How can a small protein grip a surface where oily leucines and prolines sit beside negatively charged carboxylates? The first kind of group favors burial, while the second needs water or a polar partner. This is the problem posed by a site on a lipoprotein SmpA/OmlA domain-containing protein from Rhodospirillales. All structures and outcomes here are computed, not measured.

Target sequence: MAALPLLMAACAETPAPRHRPLAPELPAGGLVGLTGPELPLLLGTPALRRSEPPAEIWQYSARDCLLHVFLYLDEDVLSVRHADARDRRGKPVDVNACAGRVGAEAAARAAARGGA

Starting minibinder, 88 residues: SKLIKEMLEEAEIIANGKNISLKEIRELAKKLLEKLKKIEPVKASYLGEQAKKIEKEKSEKKQIAGYRAVARVILRRLKRIEKKEKAQ

Computed backbone of the complex, before any changes:
Amino acid sequence: MAALPLLMAACAETPAPRHRPLAPELPAGGLVGLTGPELPLLLGTPALRRSEPPAEIWQYSARDCLLHVFLYLDEDVLSVRHADARDRRGKPVDVNACAGRVGAEAAARAAARGGA
Amino acid sequence: SKLIKEMLEEAEIIANGKNISLKEIRELAKKLLEKLKKIEPVKASYLGEQAKKIEKEKSEKKQIAGYRAVARVILRRLKRIEKKEKAQ
Repeated sequence: MAALPLLMAACAETPAPRHRPLAPELPAGGLVGLTGPELPLLLGTPALRRSEPPAEIWQYSARDCLLHVFLYLDEDVLSVRHADARDRRGKPVDVNACAGRVGAEAAARAAARGGA
Repeated sequence: SKLIKEMLEEAEIIANGKNISLKEIRELAKKLLEKLKKIEPVKASYLGEQAKKIEKEKSEKKQIAGYRAVARVILRRLKRIEKKEKAQ
């Protein structure tokens, strides 16, 4: 007796919004030139911050990638000079794509927290 | 549009204004975030949560820097919207 037909897909309408909440907010050149106070606003709180004066290394993670952001003092303000992105196996991936995923996941966490 | 122009002016004052107190910055940032809700509600919610973290900073200098960073993020977005509207 085939008691369980595969009709569960009938209620699986994708609630895909027509707009993307965060990814387009990065400058055209990516992360370089963003300041320390700006970075959490775009990417959220880093998982780790390592201070090696005059530099700081901020680590972010997304589901499929790790992002390391290298910040140096520039006229008394930390600024991003470069970033490195790798997949979970250590292979290089696109920095802007990884940053976009980090930012999107941060926004999703904030929305879930505020909404319910 | 008028909303975008008002928001651009408010964001410029917060980001670059001289002789503006932290109290005035807070009030203007609140108004700016309420207007942002009308066009970018998910972003406005996220930046509002970041503003709560800014209020936990111990120094007035750091709070001002935080609000100015919020204003710069909004300003960048608004300039893209304005440029897109003019290209039509």

Each mutant is made from the best design so far and compared with it.

## A69L

Binder Ala69, on helix 4, rests against target Pro37 and Glu38. Is the A69L mutant a stronger binder than the starting design, or a weaker one?

Prediction: A weaker one. No reliable bound pose emerges, but leucine may be too bulky for the space alanine fills.

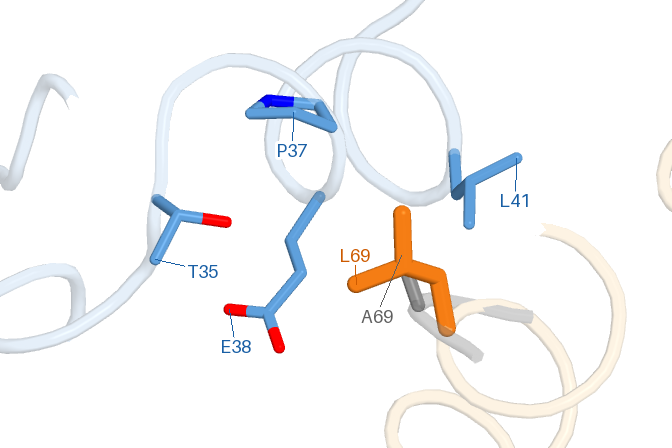
A69L beside target Pro37, Glu38 and Leu41, with the old side chain gray, the new one orange and target residues blue. Only one of the repeated predictions is pictured each time, with dashes for its possible hydrogen bonds; the text follows the consensus of the predictions, so the two can differ.

## Y46A, L47R and A69R

On binder helix 3, Tyr46 hydrogen-bonds to the backbone of target Pro40 and Gly44, and joins Leu47 against target Leu41. Do Y46A and L47R, with A69R facing target Pro37, undermine what the design does well?

Prediction: Yes, they undermine it. The pose is uncertain. Losing the tyrosine or crowding charges against nonpolar groups could each be responsible.

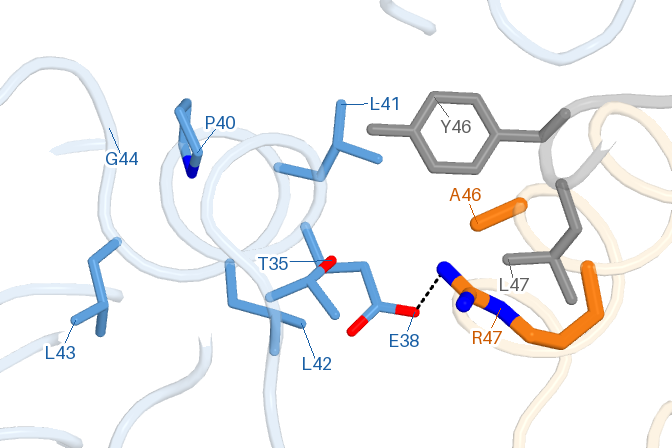
Y46A and L47R near target Pro40, Leu41 and Gly44.

## Y46W, A69L and V73A

Binder Val73, on helix 4, touches target Leu41 and Leu42, adjoining the patch covered by binder Tyr46 and Ala69. How would you describe the impact of Y46W, A69L and V73A on binding?

Prediction: Negative, most likely. The binder cannot be placed reliably. Since A69L is unfavorable alone, this says little about tryptophan.

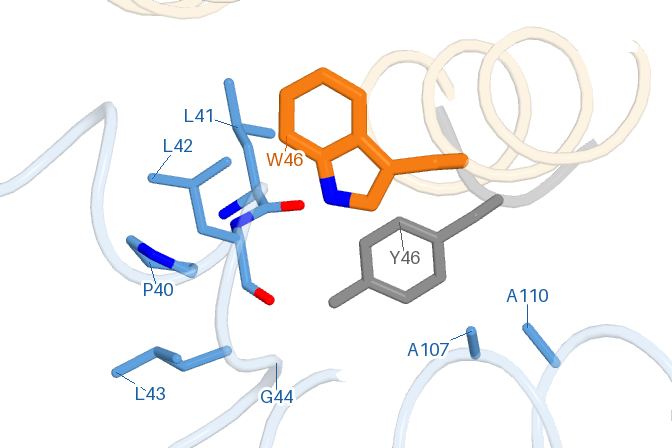
Y46W laid onto the earlier pose, near target Pro40, Leu41 and Ala107.

## Q50M, A69Q and R80K

Binder Gln50, on helix 3, touches target Leu41, while binder Ala69 meets target Pro37 and binder Arg80 lacks a steady partner. Do Q50M, A69Q and R80K make a stronger binder or a weaker one?

Prediction: A weaker one. There is no dependable pose. Enlarging position 69 is again a suspect, though it is not isolated.

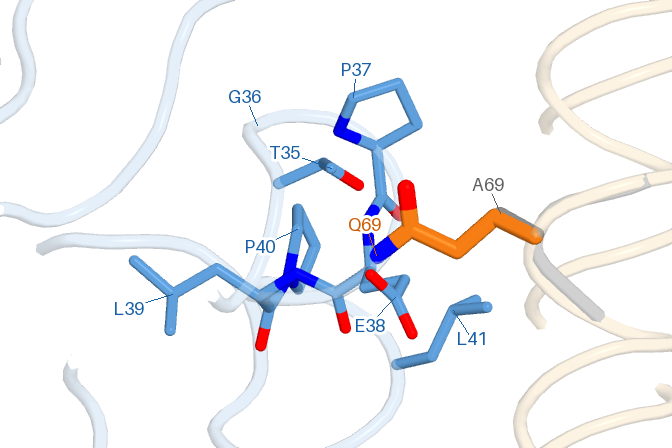
A69Q laid onto the earlier pose, near target Pro37 and Glu38.

## R76Y

Binder Arg76, on helix 4, forms a salt bridge with target Glu38. Does R76Y undermine the design's hold?

Prediction: No, it keeps pace. Tyrosine hydrogen-bonds to Glu38 and lies against target Pro27 and Leu34, while binder Arg80 reaches the backbone of target Leu26. These gains plausibly offset the lost charge pair, but the mutation is not kept.

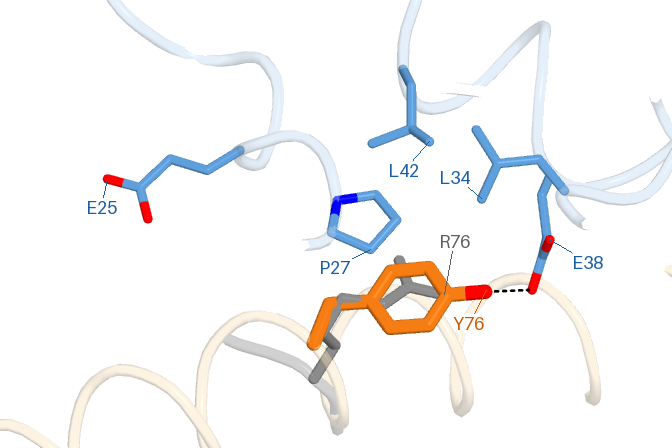
R76Y among target Pro27, Leu34 and Glu38.

## V73A

Binder Val73 sits against target Leu41 and Leu42. What is the impact of V73A alone?

Prediction: Negative, most likely. No trustworthy pose results, but alanine probably covers too little of these leucines.

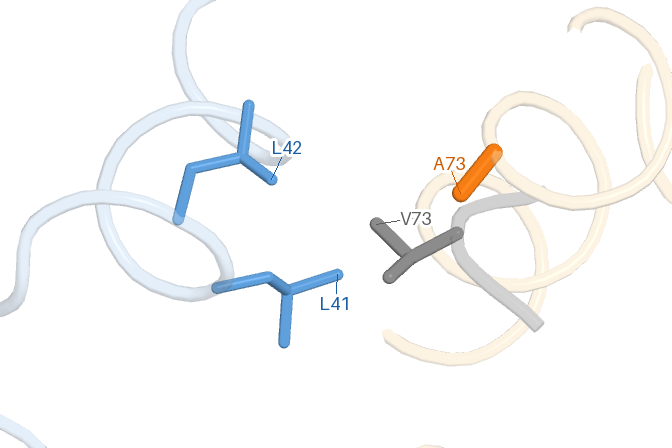
V73A beside target Leu41 and Leu42.

## Y46N, L47F and V73E

Binder Tyr46, Leu47 and Val73 all converge on target Leu41. With Y46N, L47F and V73E, is the binder stronger or weaker?

Prediction: Weaker. Its placement is unresolved. Asparagine and glutamate would be poor companions for a leucine, although no single mutation can be blamed.

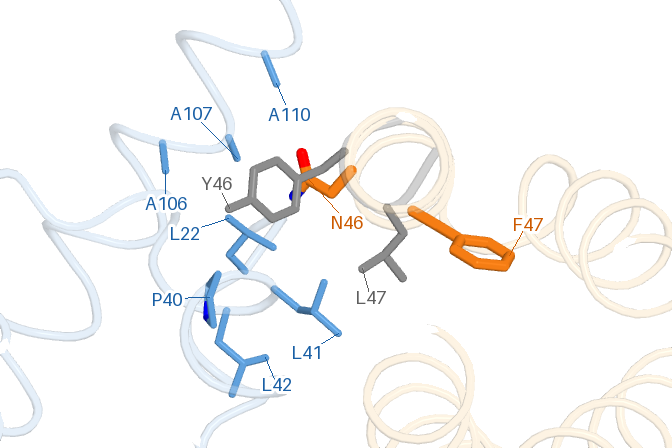
Y46N and L47F laid onto the earlier pose, near target Pro40 and Leu41.

## K43Q, A69L and R72V

Binder Lys43 grazes target Leu22 and Glu25, and binder Arg72 brushes target Glu38, which binder Ala69 also touches. Do K43Q, A69L and R72V undermine the interface?

Prediction: Yes, they do. With no clear pose, the simplest reading is that the other mutations fail to rescue A69L.

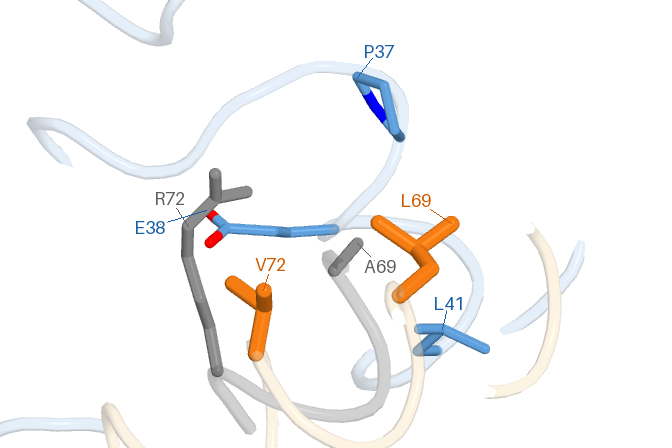
A69L and R72V near target Pro37, Glu38 and Leu41.

## L47F, Q50S and A65L

Binder Leu47 and Gln50 contact target Leu41, and binder Ala65, on helix 4, just reaches target Pro37. How do L47F, Q50S and A65L affect binding?

Prediction: Negligibly, most likely. In a shifted pose, Ser50 hydrogen-bonds to the Pro37 backbone and Leu65 meets target Val77, but Phe47 only skims Leu41. Gains and losses appear to cancel, and the starting design stays.

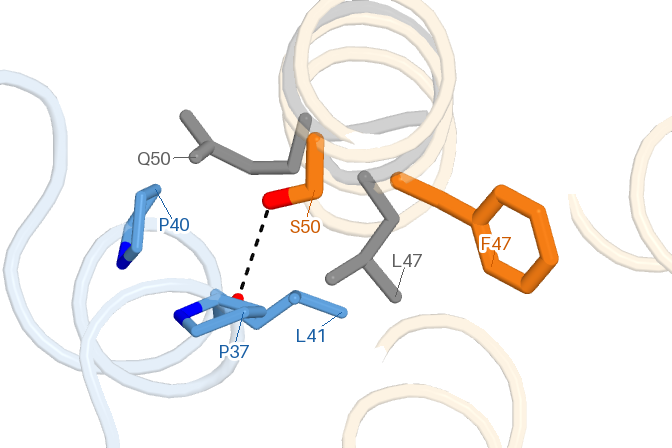
Q50S and L47F near target Pro37 and Leu41, with the old binder laid onto the new pose.

## V73L

Binder Val73 offers a compact, branched side chain to target Leu41 and Leu42. Which better describes the V73L mutant: a stronger binder or a weaker one?

Prediction: Neither; it binds about equivalently. The pose is too uncertain to interpret, though leucine seems better tolerated than alanine. Valine stays.

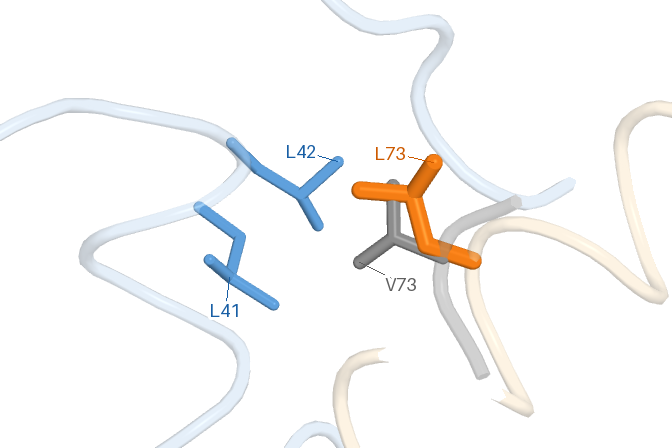
V73L beside target Leu41 and Leu42.

## K43L

Binder Lys43, on helix 3, makes only glancing contact with target Leu22 and Glu25. Does K43L undermine what the design already does well?

Prediction: No, it builds on it, by a large margin, and becomes the best design so far. Leu43 itself only grazes target Pro24, but the pose shifts. Binder Tyr46 gains a hydrogen bond to the backbone of target Leu41, binder Lys61 pairs with target Asp76, and binder Arg72 settles against target Glu38. Binder Val70 and Val73 give up some leucine contact. The benefit probably comes from this reseating.

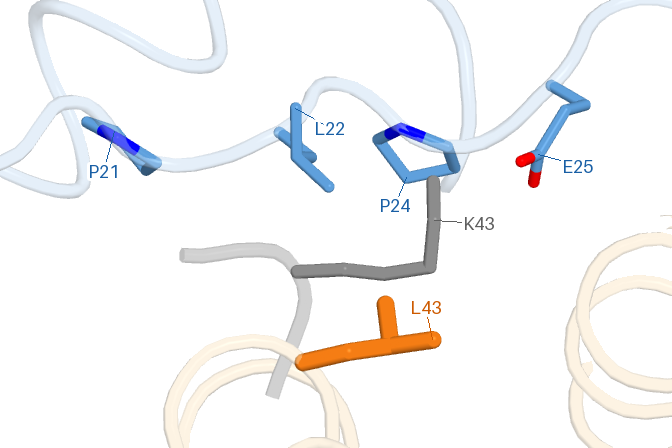
K43L near target Leu22, Pro24 and Glu25.

## A65F, V70I and R77K

With K43L in place, binder Arg77 forms a salt bridge with target Glu25 and hydrogen-bonds to the backbone of target Ala23. Also on helix 4, Ala65 and Val70 lightly touch target Val77 and Leu41, respectively. What is the impact of A65F, V70I and R77K?

Prediction: Negative, most likely. Phe65 meets target Asp76 and Val77, and Ile70 remains peripheral. Lys77 keeps the salt bridge but loses the backbone bond, suggesting that arginine supplies more than charge.

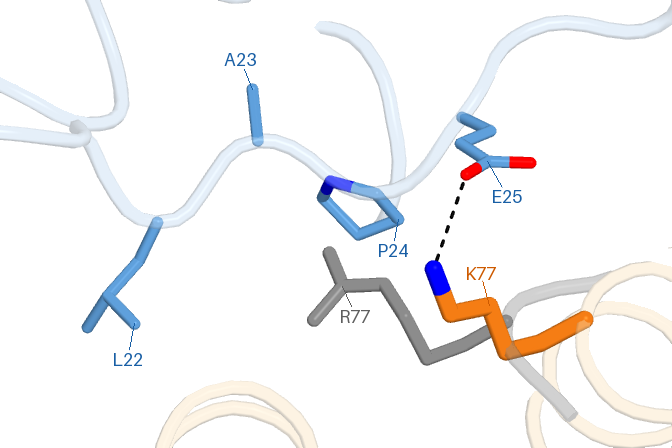
R77K near target Ala23 and Glu25.

## E40D

Binder Glu40, in the loop before helix 3, scarcely reaches target Leu22. Does E40D give a stronger binder or a weaker one?

Prediction: A much weaker one. Asp40 has no steady target partner, and the pose moves. Binder Lys61 loses its salt bridge, and binder Arg76 and Arg77 lose hydrogen bonds to the target backbone. The shorter side chain may alter the loop and thus how the helices sit.

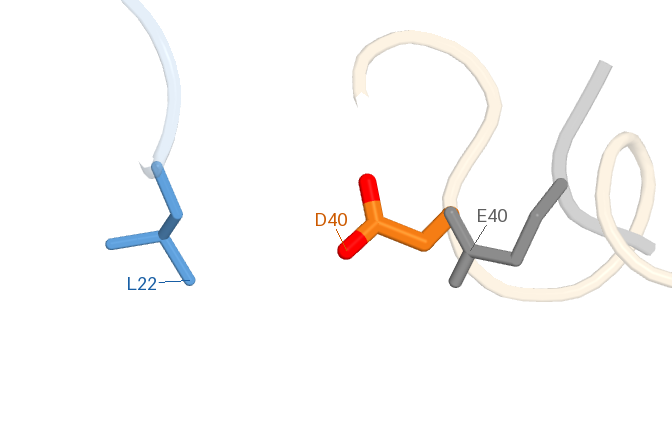
E40D beside target Leu22.

## R26K, V42D and Q50E

Binder Arg26, on helix 2, and Val42, on helix 3, currently lack steady target contacts, while binder Gln50 touches target Leu41. Do R26K, V42D and Q50E undermine the best design so far?

Prediction: No, they build on it, and all are carried forward. Asp42 rests against target Pro21, Glu50 still touches Leu41, and Lys26 stays unengaged. These contacts neither clearly explain the gain nor single out a mutation.

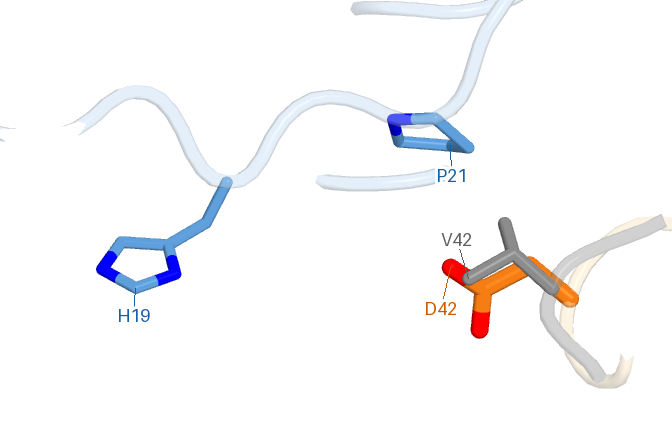
V42D near target His19 and Pro21.

## A65Q

Binder Ala65 now nestles against target Val77. How would you describe the impact of A65Q?

Prediction: Negative, most likely. Glutamine keeps that contact, but binder Arg76 no longer lies against target Glu25. A polar amide may suit the valine less well than a methyl group does.

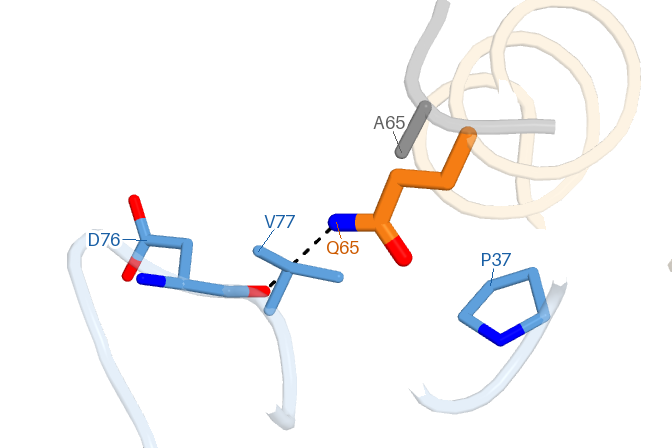
A65Q near target Pro37, Asp76 and Val77.

## R80H

Binder Arg80, on helix 4, now lies along target Glu25 and forms a salt bridge with it. Is the R80H mutant stronger or weaker?

Prediction: Far weaker. Histidine makes no lasting target contact, probably because it is shorter and mostly uncharged. Binder Arg77 also loses its bond to target Ala23, and binder Ala65 leaves target Val77.

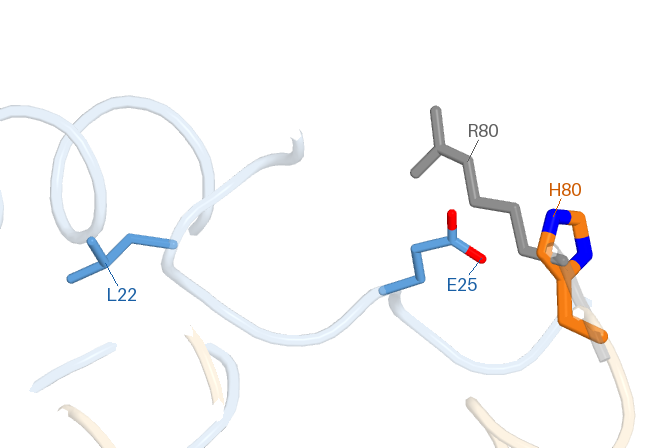
R80H near target Leu22 and Glu25.

## M7A

Binder Met7, on helix 1, has no steady contact with the target. Does M7A undermine the design?

Prediction: Yes, severely. Ala7 is also off the interface, yet binder Tyr46 loses its hold on target Leu41, as does binder Ala65 on target Val77. Methionine may support the internal packing that positions the binding helices.

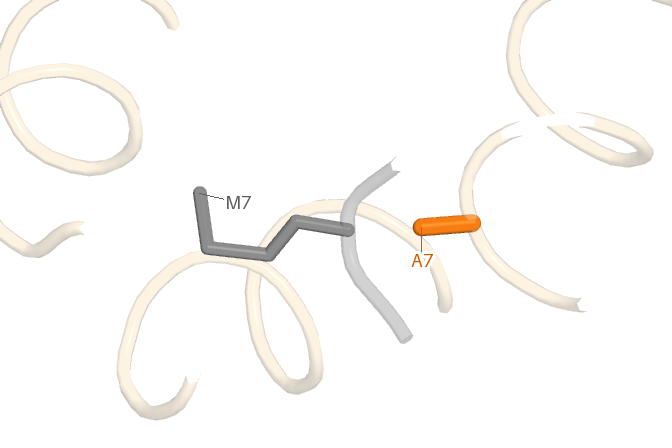
M7A, with no target residue close enough to be drawn.

## Y46H, L47F and R76M

Binder Tyr46 and Leu47 cover target Leu41, while binder Arg76 spans target Glu25, Pro27 and Glu38. What is the impact of Y46H, L47F and R76M?

Prediction: Strongly negative, most likely. The pose shifts, taking His46 to target Arg20 and Leu22, with Phe47 just brushing the latter. Met76 retains only Pro27. Losing both the Leu41 contacts and arginine's polar bonds probably contributes.

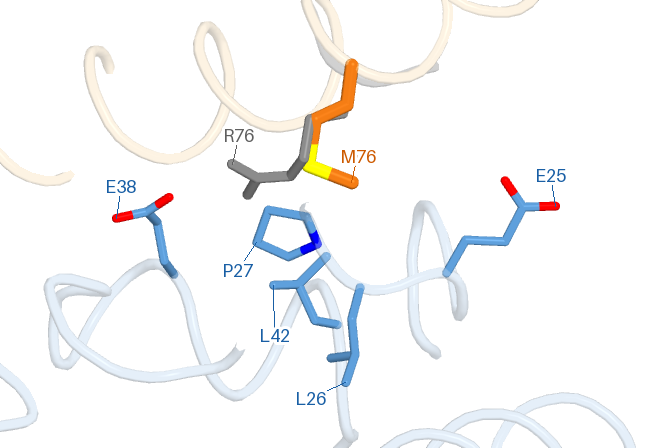
R76M among target Glu25, Pro27 and Glu38.

## A29L, A65Q and K83A

Binder Ala65 touches target Val77, whereas binder Ala29, on helix 2, and Lys83, on helix 4, have no regular target partners. Do A29L, A65Q and K83A make a stronger binder or a weaker one?

Prediction: A weaker one. Gln65 adds a hydrogen bond to the backbone of target Asp76, but binder Arg76 and Arg77 lose contacts with target Glu25 and Ala23. A65Q, unfavorable alone, may account for the result.

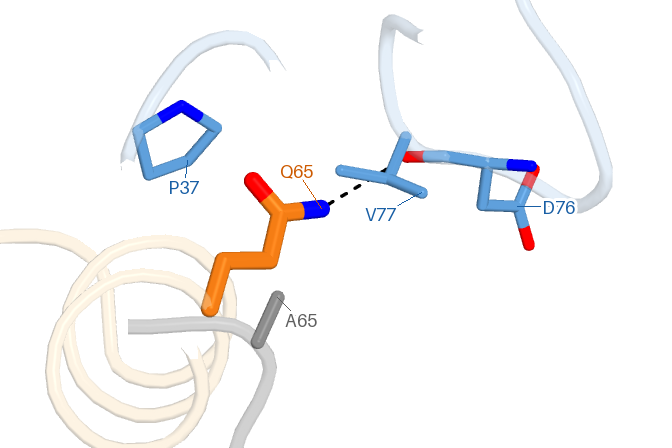
A65Q beside target Asp76 and Val77.

## What does this target want from a binder?

The best design overall carries R26K, V42D, K43L and Q50E. It has a confidently modelled interface and is predicted to bind far better than the start.

Final sequence: SKLIKEMLEEAEIIANGKNISLKEIKELAKKLLEKLKKIEPDLASYLGEEAKKIEKEKSEKKQIAGYRAVARVILRRLKRIEKKEKAQ

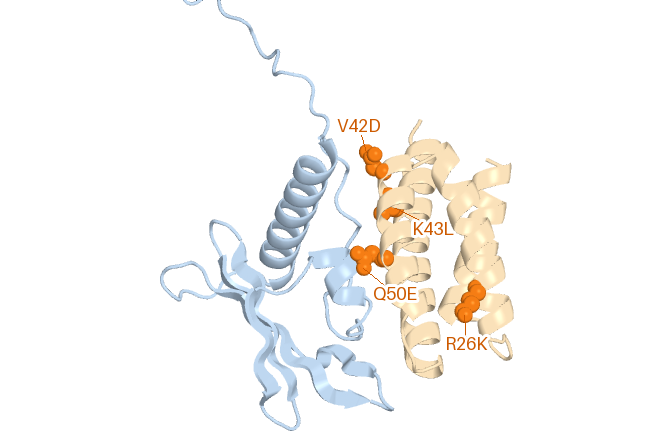
The final complex, with the target pale blue, the binder pale orange and side chains that differ from the start as orange spheres.

The predictions favor nonpolar cover for target Leu41, supplied by binder Tyr46, Leu47 and Val73, with the tyrosine also hydrogen-bonding to the target backbone. Position 73 tolerates leucine but suffers with alanine. Position 69 appears to need a small side chain, since every mutant enlarging it fares worse, and position 65 prefers alanine to glutamine.

Around this center, they favor long, positive side chains: binder Arg72 and Arg76 for target Glu38, binder Arg77 and Arg80 for target Glu25, and binder Lys61 for target Asp76. Tyrosine can stand in at 76 in the starting design, but histidine at 80 is costly in the final one.

They also favor residues that seem to set the pose while hardly touching the target: leucine over lysine at binder position 43, glutamate over aspartate at 40, and methionine over alanine at 7. A side chain with little target contact is not necessarily safe to shorten.